# Binder notes: the tryptophan face of a MarR-family regulator

The feature that stands out at this site is a tryptophan, the only one there, exposed on a target helix with an alanine and a histidine close by in sequence on one side and a run of glutamine, glutamates and isoleucine on the other. A binder here has to cover a broad aromatic ring while dealing with charged and polar neighbors.

The target is a DNA-binding MarR family transcriptional regulator from the Terrabacteria group. The binder is a small protein of four helices. Everything said here about structure and binding is computed; nothing has been measured at the bench.

Target sequence: MLVSEAVYALGQRGVPATVNAIAHEIGIDQSGASRLIKSATAAGYVVMAASAADGRLREASLTLAGRTMLDQAHRWQEEIFDQLTTGWSEKKRRDFQQAMTDLMDRSYAMEA

Starting binder sequence: VDEALLRVFALMFSEGLDIEEAVRRVRERGERVDPVRLLFYLAGIAARRYNPSAYTQAAKLYREYRRR

In silico complex, binder last:
Amino acid sequence: MLVSEAVYALGQRGVPATVNAIAHEIGIDQSGASRLIKSATAAGYVVMAASAADGRLREASLTLAGRTMLDQAHRWQEEIFDQLTTGWSEKKRRDFQQAMTDLMDRSYAMEA
Amino acid sequence: VDEALLRVFALMFSEGLDIEEAVRRVRERGERVDPVRLLFYLAGIAARRYNPSAYTQAAKLYREYRRR
């Protein structure tokens, strides 16, 4: 699942999901990323192929099964958030989500 | 992956426990539940609606936090 999340996130930012990019996205070494990618590929969630933009690069993409599994995981995680914020208004939840996004973006940019 | 945190979530889902009771149950089994890991997990979930990398960023930040 974590590899599938990384492939999704890299794709949303237009970054090729190479082994190195996935390792960096997850925060593990490349050998660990390769092992996780092999597992996701064997499960049918991910496929590695030559990049259409640069044939020298191998990049991962989500299969239909991988995207379906990821969508289900996201729904489950939103339910956890909703349970932990029971009693909050929808406005309060939205404001918190936006504020947390801003803080995390600022924090992550400091390492660039 | 934090196995203790995953067990907390499983108890909440399968047995309908609130988070405080689920954490207590897991801790009674001798497992350590790290509230900092929970905060990073929740931050990633909260921010992911607007930043698709937020979940993986939170996991990475937690890893770096632990390495210090």

The tryptophan is target W76. In the starting model, helix 1 of the binder covers it with F9 and F13. Helix 3 runs along target residues from H74 to T101, and helix 4 reaches target E5, R13, E25 and Y108. Each round tests one or more edits on the reference, meaning the best design so far.

## Helix 1 on W76, helix 3 at L84

Round 1 makes the edit F9→Y. F9 is on binder helix 1, with its ring against target W76 and I80. Status of F9→Y: predicted affinity is diminished versus the reference, which stays in place. The model does not place Y9 against the target with any certainty. The added hydroxyl needs room or a polar partner that F9 did not, which may be the cost in this background.

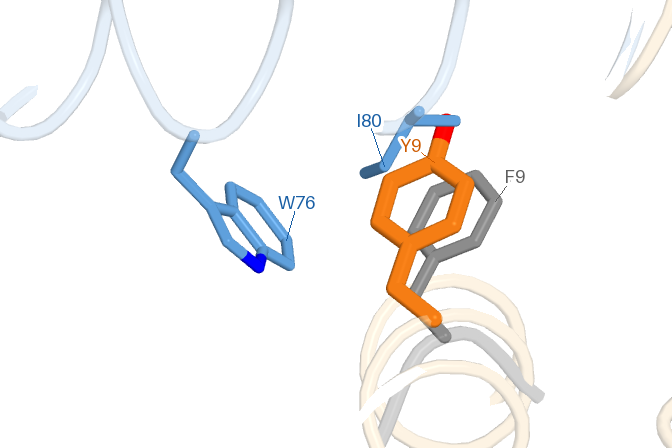
F9→Y laid onto the earlier design's pose, with the old side chain gray, the new one orange and target W76 and I80 blue. Each close-up shows one of several predicted models, with close polar atoms joined by dashes; a bond that most other predictions lack is treated as absent in the text.

Round 2 makes the edit L42→H. L42, on binder helix 3, rests against target L84. In the L42→H variant, predicted recognition of the target is poorer than in the reference, so the leucine is kept. No reliable contact is modelled for H42. The likely reason is polarity: histidine is a weaker match than leucine for a greasy neighbor such as L84.

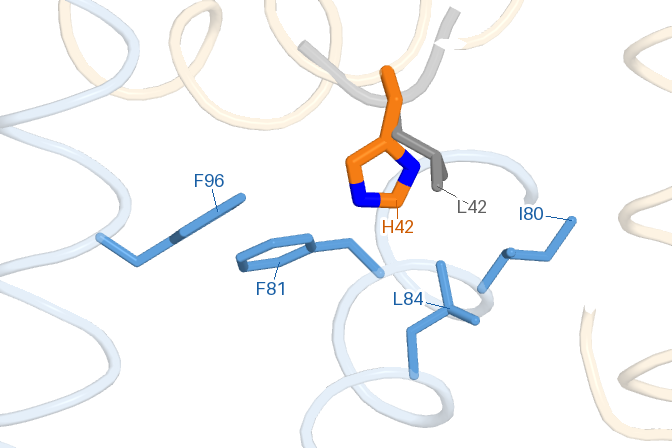
L42→H beside target I80, F81, L84 and F96.

Round 3 returns to F9→Y and adds A54→G. F9 still lies on target W76 and I80, while A54, on binder helix 4, only grazes target M104. It is F9→Y with A54→G that is being evaluated, and the resulting binder is predicted to be a tighter binder of the target than the reference. The pair becomes the new reference. Y9 now lies against target A73 and W76, and G54 grazes M104 just as A54 did. Since F9→Y alone does worse in round 1, the glycine seems to matter in this pairing, but its contacts do not show how.

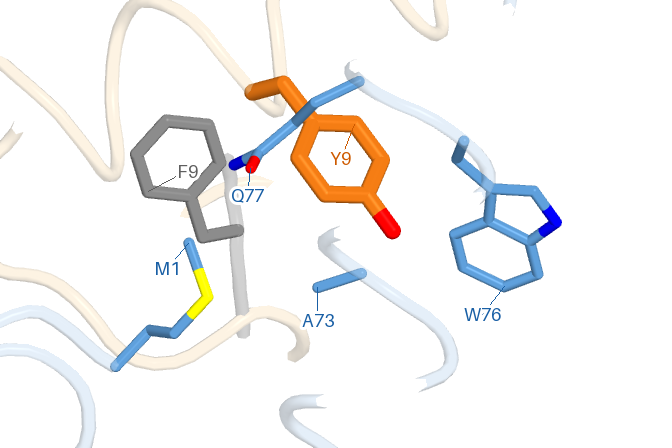
F9→Y with the old binder laid onto the new pose, near target M1, A73, W76 and Q77.

## Helix 4 at M104, helix 3 at H74, and helix 2

Round 4 makes the edit A58→Y. A58, on binder helix 4, touches target M104. Given A58→Y, the model would expect binding that is about unaltered, and the reference stays. Y58 keeps M104, adds contact with target M100 and makes a side-chain hydrogen bond to the backbone of M100. Meanwhile binder A47 loses its own contact with M104. The larger side chain may simply trade new contact for disturbance nearby.

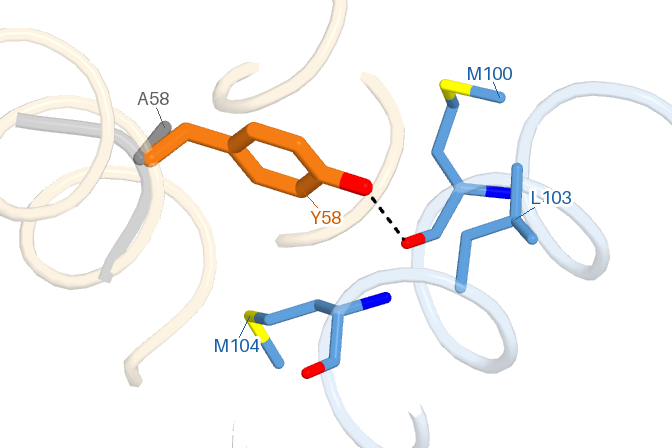
A58→Y near target M100, L103 and M104.

Round 5 makes the edit R48→Y. R48, on binder helix 3, forms a salt bridge with target E5, hydrogen bonds to H74 and Q77, and lies along H74. Status of R48→Y: predicted affinity is greatly diminished versus the reference, which keeps its arginine. Y48 has no dependable contact in the model. Tyrosine has no positive charge to offer E5, and this is a probable part of the loss.

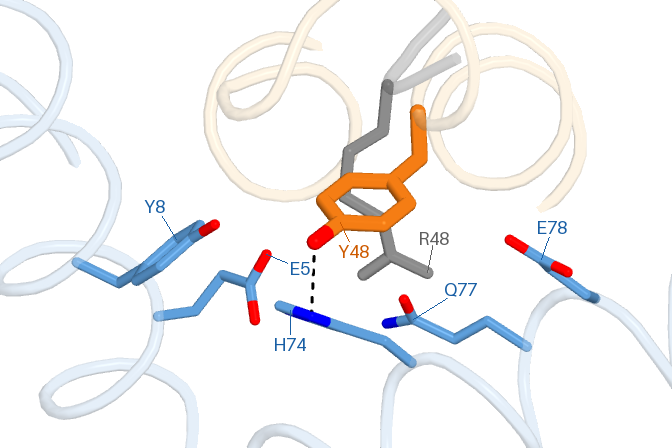
R48→Y among target E5, Y8, H74, Q77 and E78.

Round 6 makes the edit I19→L. I19 is on binder helix 2 and has no lasting contact with the target in the reference. In the I19→L variant, predicted recognition of the target is improved over the reference, and L19 is carried forward. L19 shows no lasting contact either, so the contacts leave the gain unexplained.

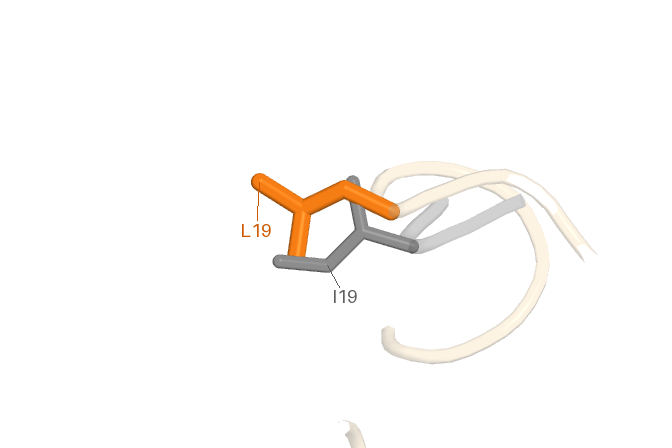
I19→L on binder helix 2, with no target residue close enough to be drawn.

## W76 again, then M100 and T101

Round 7 combines Y9→A with Q57→R. Y9 covers target A73 and W76. Q57, on binder helix 4, lies against target Y108 and makes a hydrogen bond to it through its own backbone. It is Y9→A with Q57→R that is being evaluated, and the resulting binder is predicted to be a looser binder of the target than the reference, which is retained. A9 still touches W76 but no longer A73. R57 stays on Y108 and gains a salt bridge with target D105, yet its charge sits close to that of target R13. Alanine's small size probably leaves W76 less well covered, though the round cannot divide the loss between the edits.

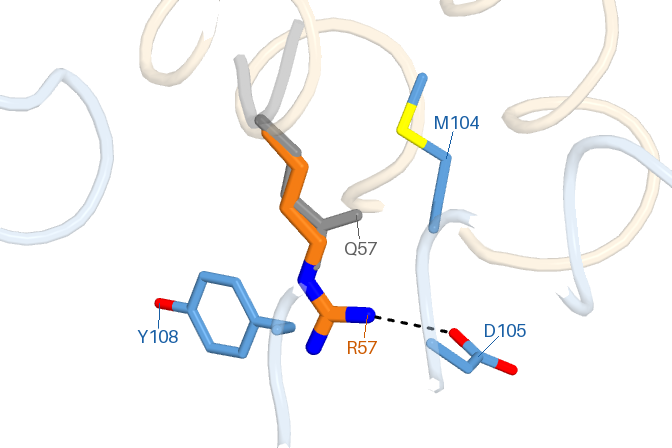
Q57→R near target M104, D105 and Y108.

Round 8 combines Y9→I with I45→T. Y9 is again on target A73 and W76, and I45, on binder helix 3, touches target Q77. Given Y9→I and I45→T, the model would expect binding that is much diminished, and neither edit is kept. I9 holds on to W76 but loses A73, while T45 still touches Q77. Losing the aromatic ring over W76 is a plausible contributor, but the share due to each edit is unknown.

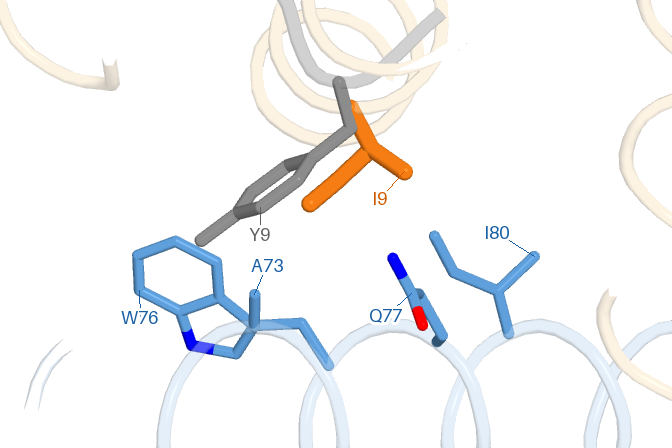
Y9→I beside target A73, W76, Q77 and I80.

Round 9 combines F13→L with A47→P. F13, on binder helix 1, has only a faint contact with target L2. A47, on binder helix 3, sits against target M100 and M104 and makes a backbone hydrogen bond to T101. Status of F13→L with A47→P: predicted affinity is greatly diminished versus the reference, which does not change. Neither new side chain is reliably placed against the target. Proline fits poorly inside a helix, so A47→P is a likely source of trouble, though F13→L is not tested apart from it.

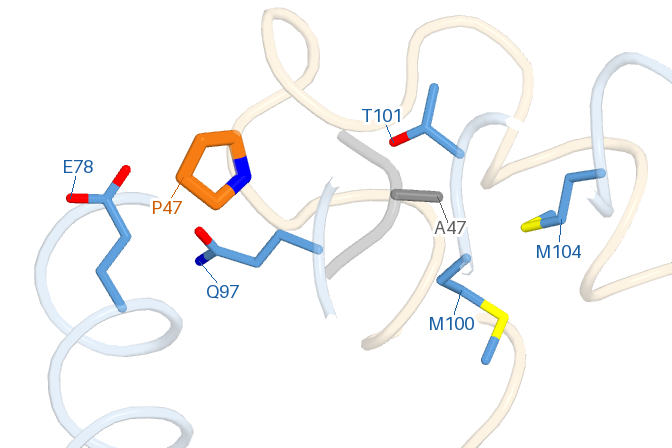
A47→P laid onto the earlier design's pose, near target E78, Q97, M100, T101 and M104.

## Y50, S53 and the Y108 edge

Round 10 combines Y50→V with Q57→R. Y50, at the end of binder helix 3, spreads over target Q97, Q98 and T101; Q57 has the same Y108 contacts as before. In the variant with Y50→V and Q57→R, predicted recognition of the target is poorer than in the reference, which stays. V50 keeps only T101, while R57 touches target M104 and Y108. Valine is too small to cover what the tyrosine covered, which may account for part of the drop.

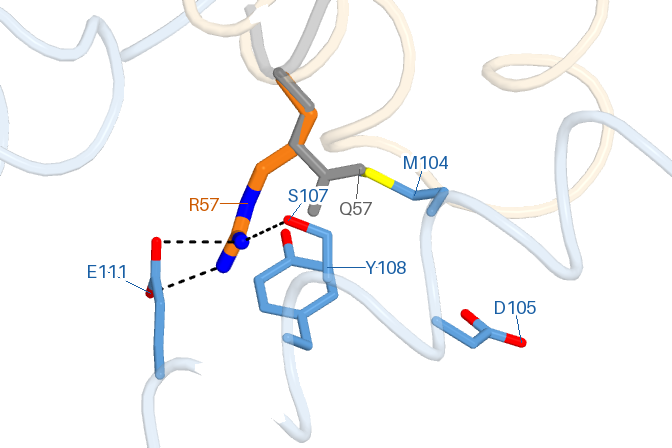
Q57→R near target M104, D105, S107, Y108 and E111.

Round 11 combines S53→D with Q57→R. S53, on binder helix 4, makes hydrogen bonds to target R13 and E25, and Q57 again holds Y108. It is S53→D with Q57→R that is being evaluated, and the resulting binder is predicted to be a far looser binder of the target than the reference, so both original residues remain. Neither D53 nor R57 has a contact the model is sure of. An aspartate near target E25 would set like charges against each other, a possible reason that the pairing leaves unproven.

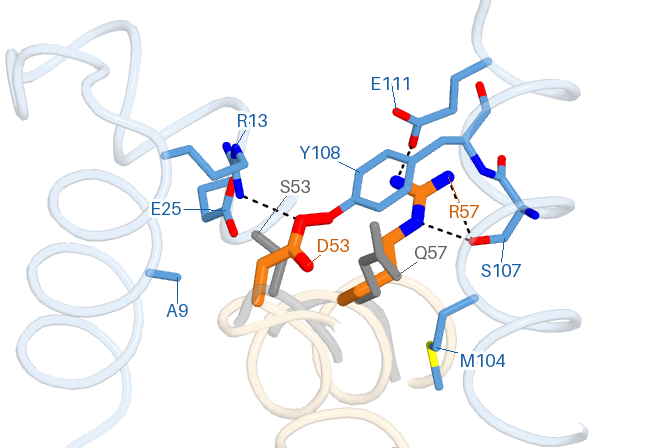
S53→D and Q57→R near target A9, R13, E25, M104, S107, Y108 and E111.

## Helix 3 behind W76, and the L2 corner

Round 12 combines Y41→L with E64→L. Y41, on binder helix 3, has a faint contact with target W76 and Q77; E64, on binder helix 4, has no lasting one. Given Y41→L and E64→L, the model would expect binding that is greatly improved, and the pair joins the reference. Neither leucine keeps a steady contact with the target. Elsewhere, binder L5 now touches target I80, D2 makes a backbone hydrogen bond to Q83, and Y9 makes a side-chain hydrogen bond to the backbone of A73, while R48 gives up its salt bridge with E5. The benefit therefore looks indirect, and it cannot be assigned to either leucine.

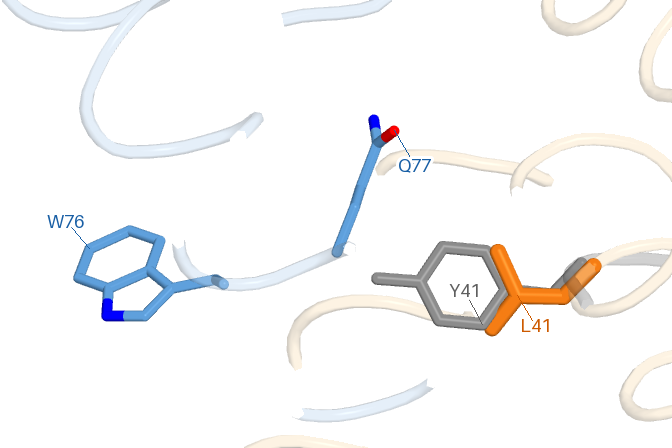
Y41→L near target W76 and Q77.

Round 13 combines F13→Y with G16→Y. F13 has a faint contact with target L2, and G16, in a binder loop, just reaches target M1, L2 and L36. Status of F13→Y with G16→Y: predicted affinity is diminished versus the reference, which is kept. The new side chains do gain contact: Y13 with L2, and Y16 with L2, I26, I28 and L36, plus a hydrogen bond to the backbone of I26. But the binder's L5 contact with I80 and D2 hydrogen bond to Q83 disappear. Putting a large side chain in place of glycine may push the neighboring parts of the binder out of position.

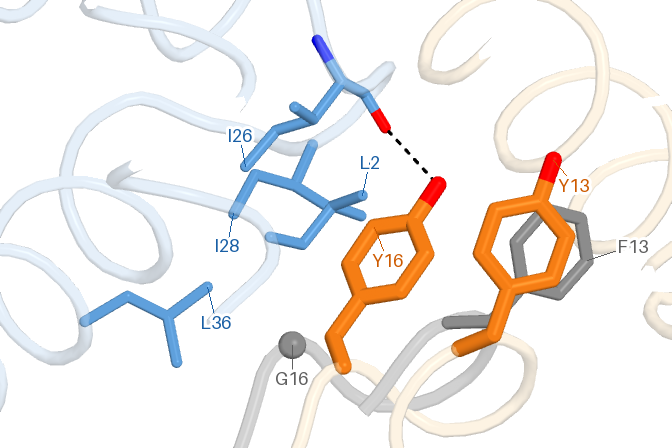
F13→Y and G16→Y near target L2, I26, I28 and L36.

## P52, Q57 and the helix 3 contacts

Round 14 combines L38→I with P52→S. L38, on binder helix 3, grazes target L84, and P52, at the start of binder helix 4, lies against target Y8, A9 and Q12. In the variant with L38→I and P52→S, predicted recognition of the target is far poorer than in the reference, which is unchanged. Both new residues touch the same target residues as the old ones, so the local contacts do not explain the result. Binder L5 loses W76 and I80, which may be part of it.

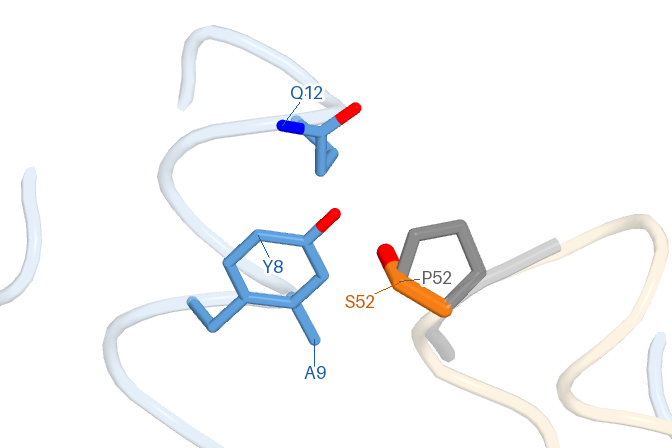
P52→S against target Y8, A9 and Q12.

Round 15 makes the edit Q57→R by itself. In the present reference, Q57 touches target M104, S107 and Y108 and makes hydrogen bonds to S107 and E111. It is Q57→R that is being evaluated, and the resulting binder is predicted to be a far looser binder of the target than the reference, so the glutamine stays. Yet R57 keeps those neighbors, still makes a hydrogen bond to S107 and gains a salt bridge with E111. Nothing at the position itself accounts for the loss. Farther away, binder Y9 loses its hydrogen bond to Q77 and L42 its contact with L84.

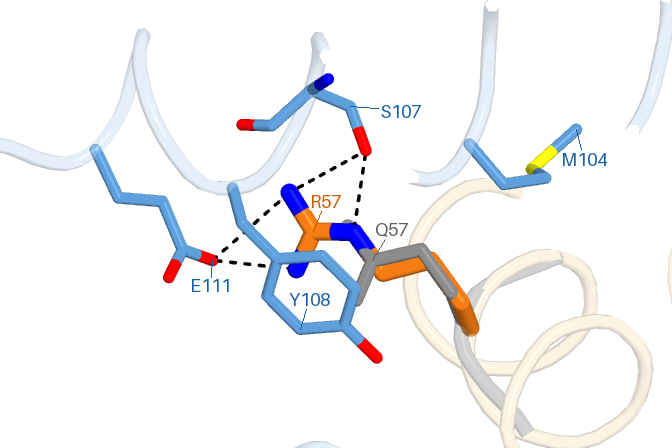
Q57→R near target M104, S107, Y108 and E111.

Round 16 combines L42→I with R48→H. L42 sits among target F81, L84 and F96, while R48 lies on H74 and Q77 with hydrogen bonds to both. Given L42→I and R48→H, the model would expect binding that is much diminished, and the reference stands. I42 loses F81; H48 keeps H74 and makes a hydrogen bond to E5, but no longer touches Q77. Histidine is shorter than arginine, which may explain the lost reach to Q77, though the pair is not separated.

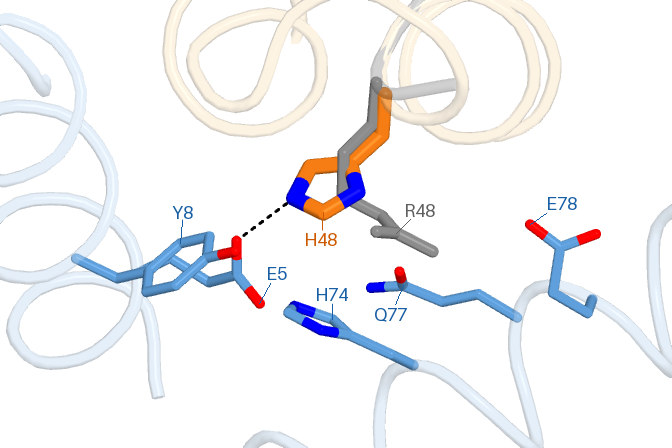
R48→H among target E5, Y8, H74, Q77 and E78.

## The resulting design

The best design overall is the one from round 12. It carries F9→Y, I19→L, Y41→L, A54→G and E64→L, and its binding is predicted to be far better than that of the start.

Final binder sequence: VDEALLRVYALMFSEGLDLEEAVRRVRERGERVDPVRLLFLLAGIAARRYNPSGYTQAAKLYRLYRRR

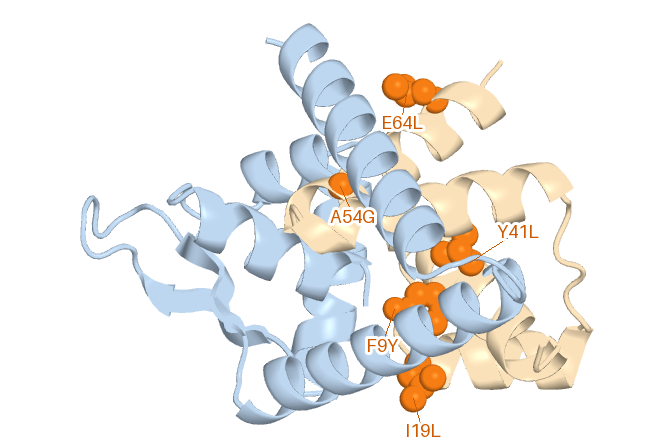
The whole final complex, with the target pale blue, the binder pale orange and the side chains that differ from the start as orange spheres.

## What this target wants from a binder

The predictions favor an aromatic side chain at binder position 9, over target W76. Tyrosine works there alongside G54, though not alone in the starting design, and the smaller alanine and isoleucine appear only in weaker pairs. Position 42 wants leucine in the greasy pocket of F81, L84 and F96. Histidine does worse there by itself, and isoleucine is doubtful because it is tested only with R48→H.

Position 48 favors arginine, which is long, positively charged and able to reach H74 and Q77. Tyrosine is clearly worse in the model, and histidine falls short in a pair. Position 57 favors a neutral glutamine beside S107, Y108 and E111. Arginine there loses even when tested alone, so a new salt bridge is no guarantee of better predicted binding.

A47, Y50, P52 and S53 are best left alone, with less certainty, since each is changed only alongside another edit. Position 58 tolerates tyrosine without gain. Filling the loop at G16 is also unpromising, although F13 changes in the same round.

Finally, some predicted gains come from residues with little or no target contact when they are introduced: L19, G54 with Y9, and L41 with L64. Residues behind the interface deserve testing too, and added contacts should not be taken as proof of tighter binding.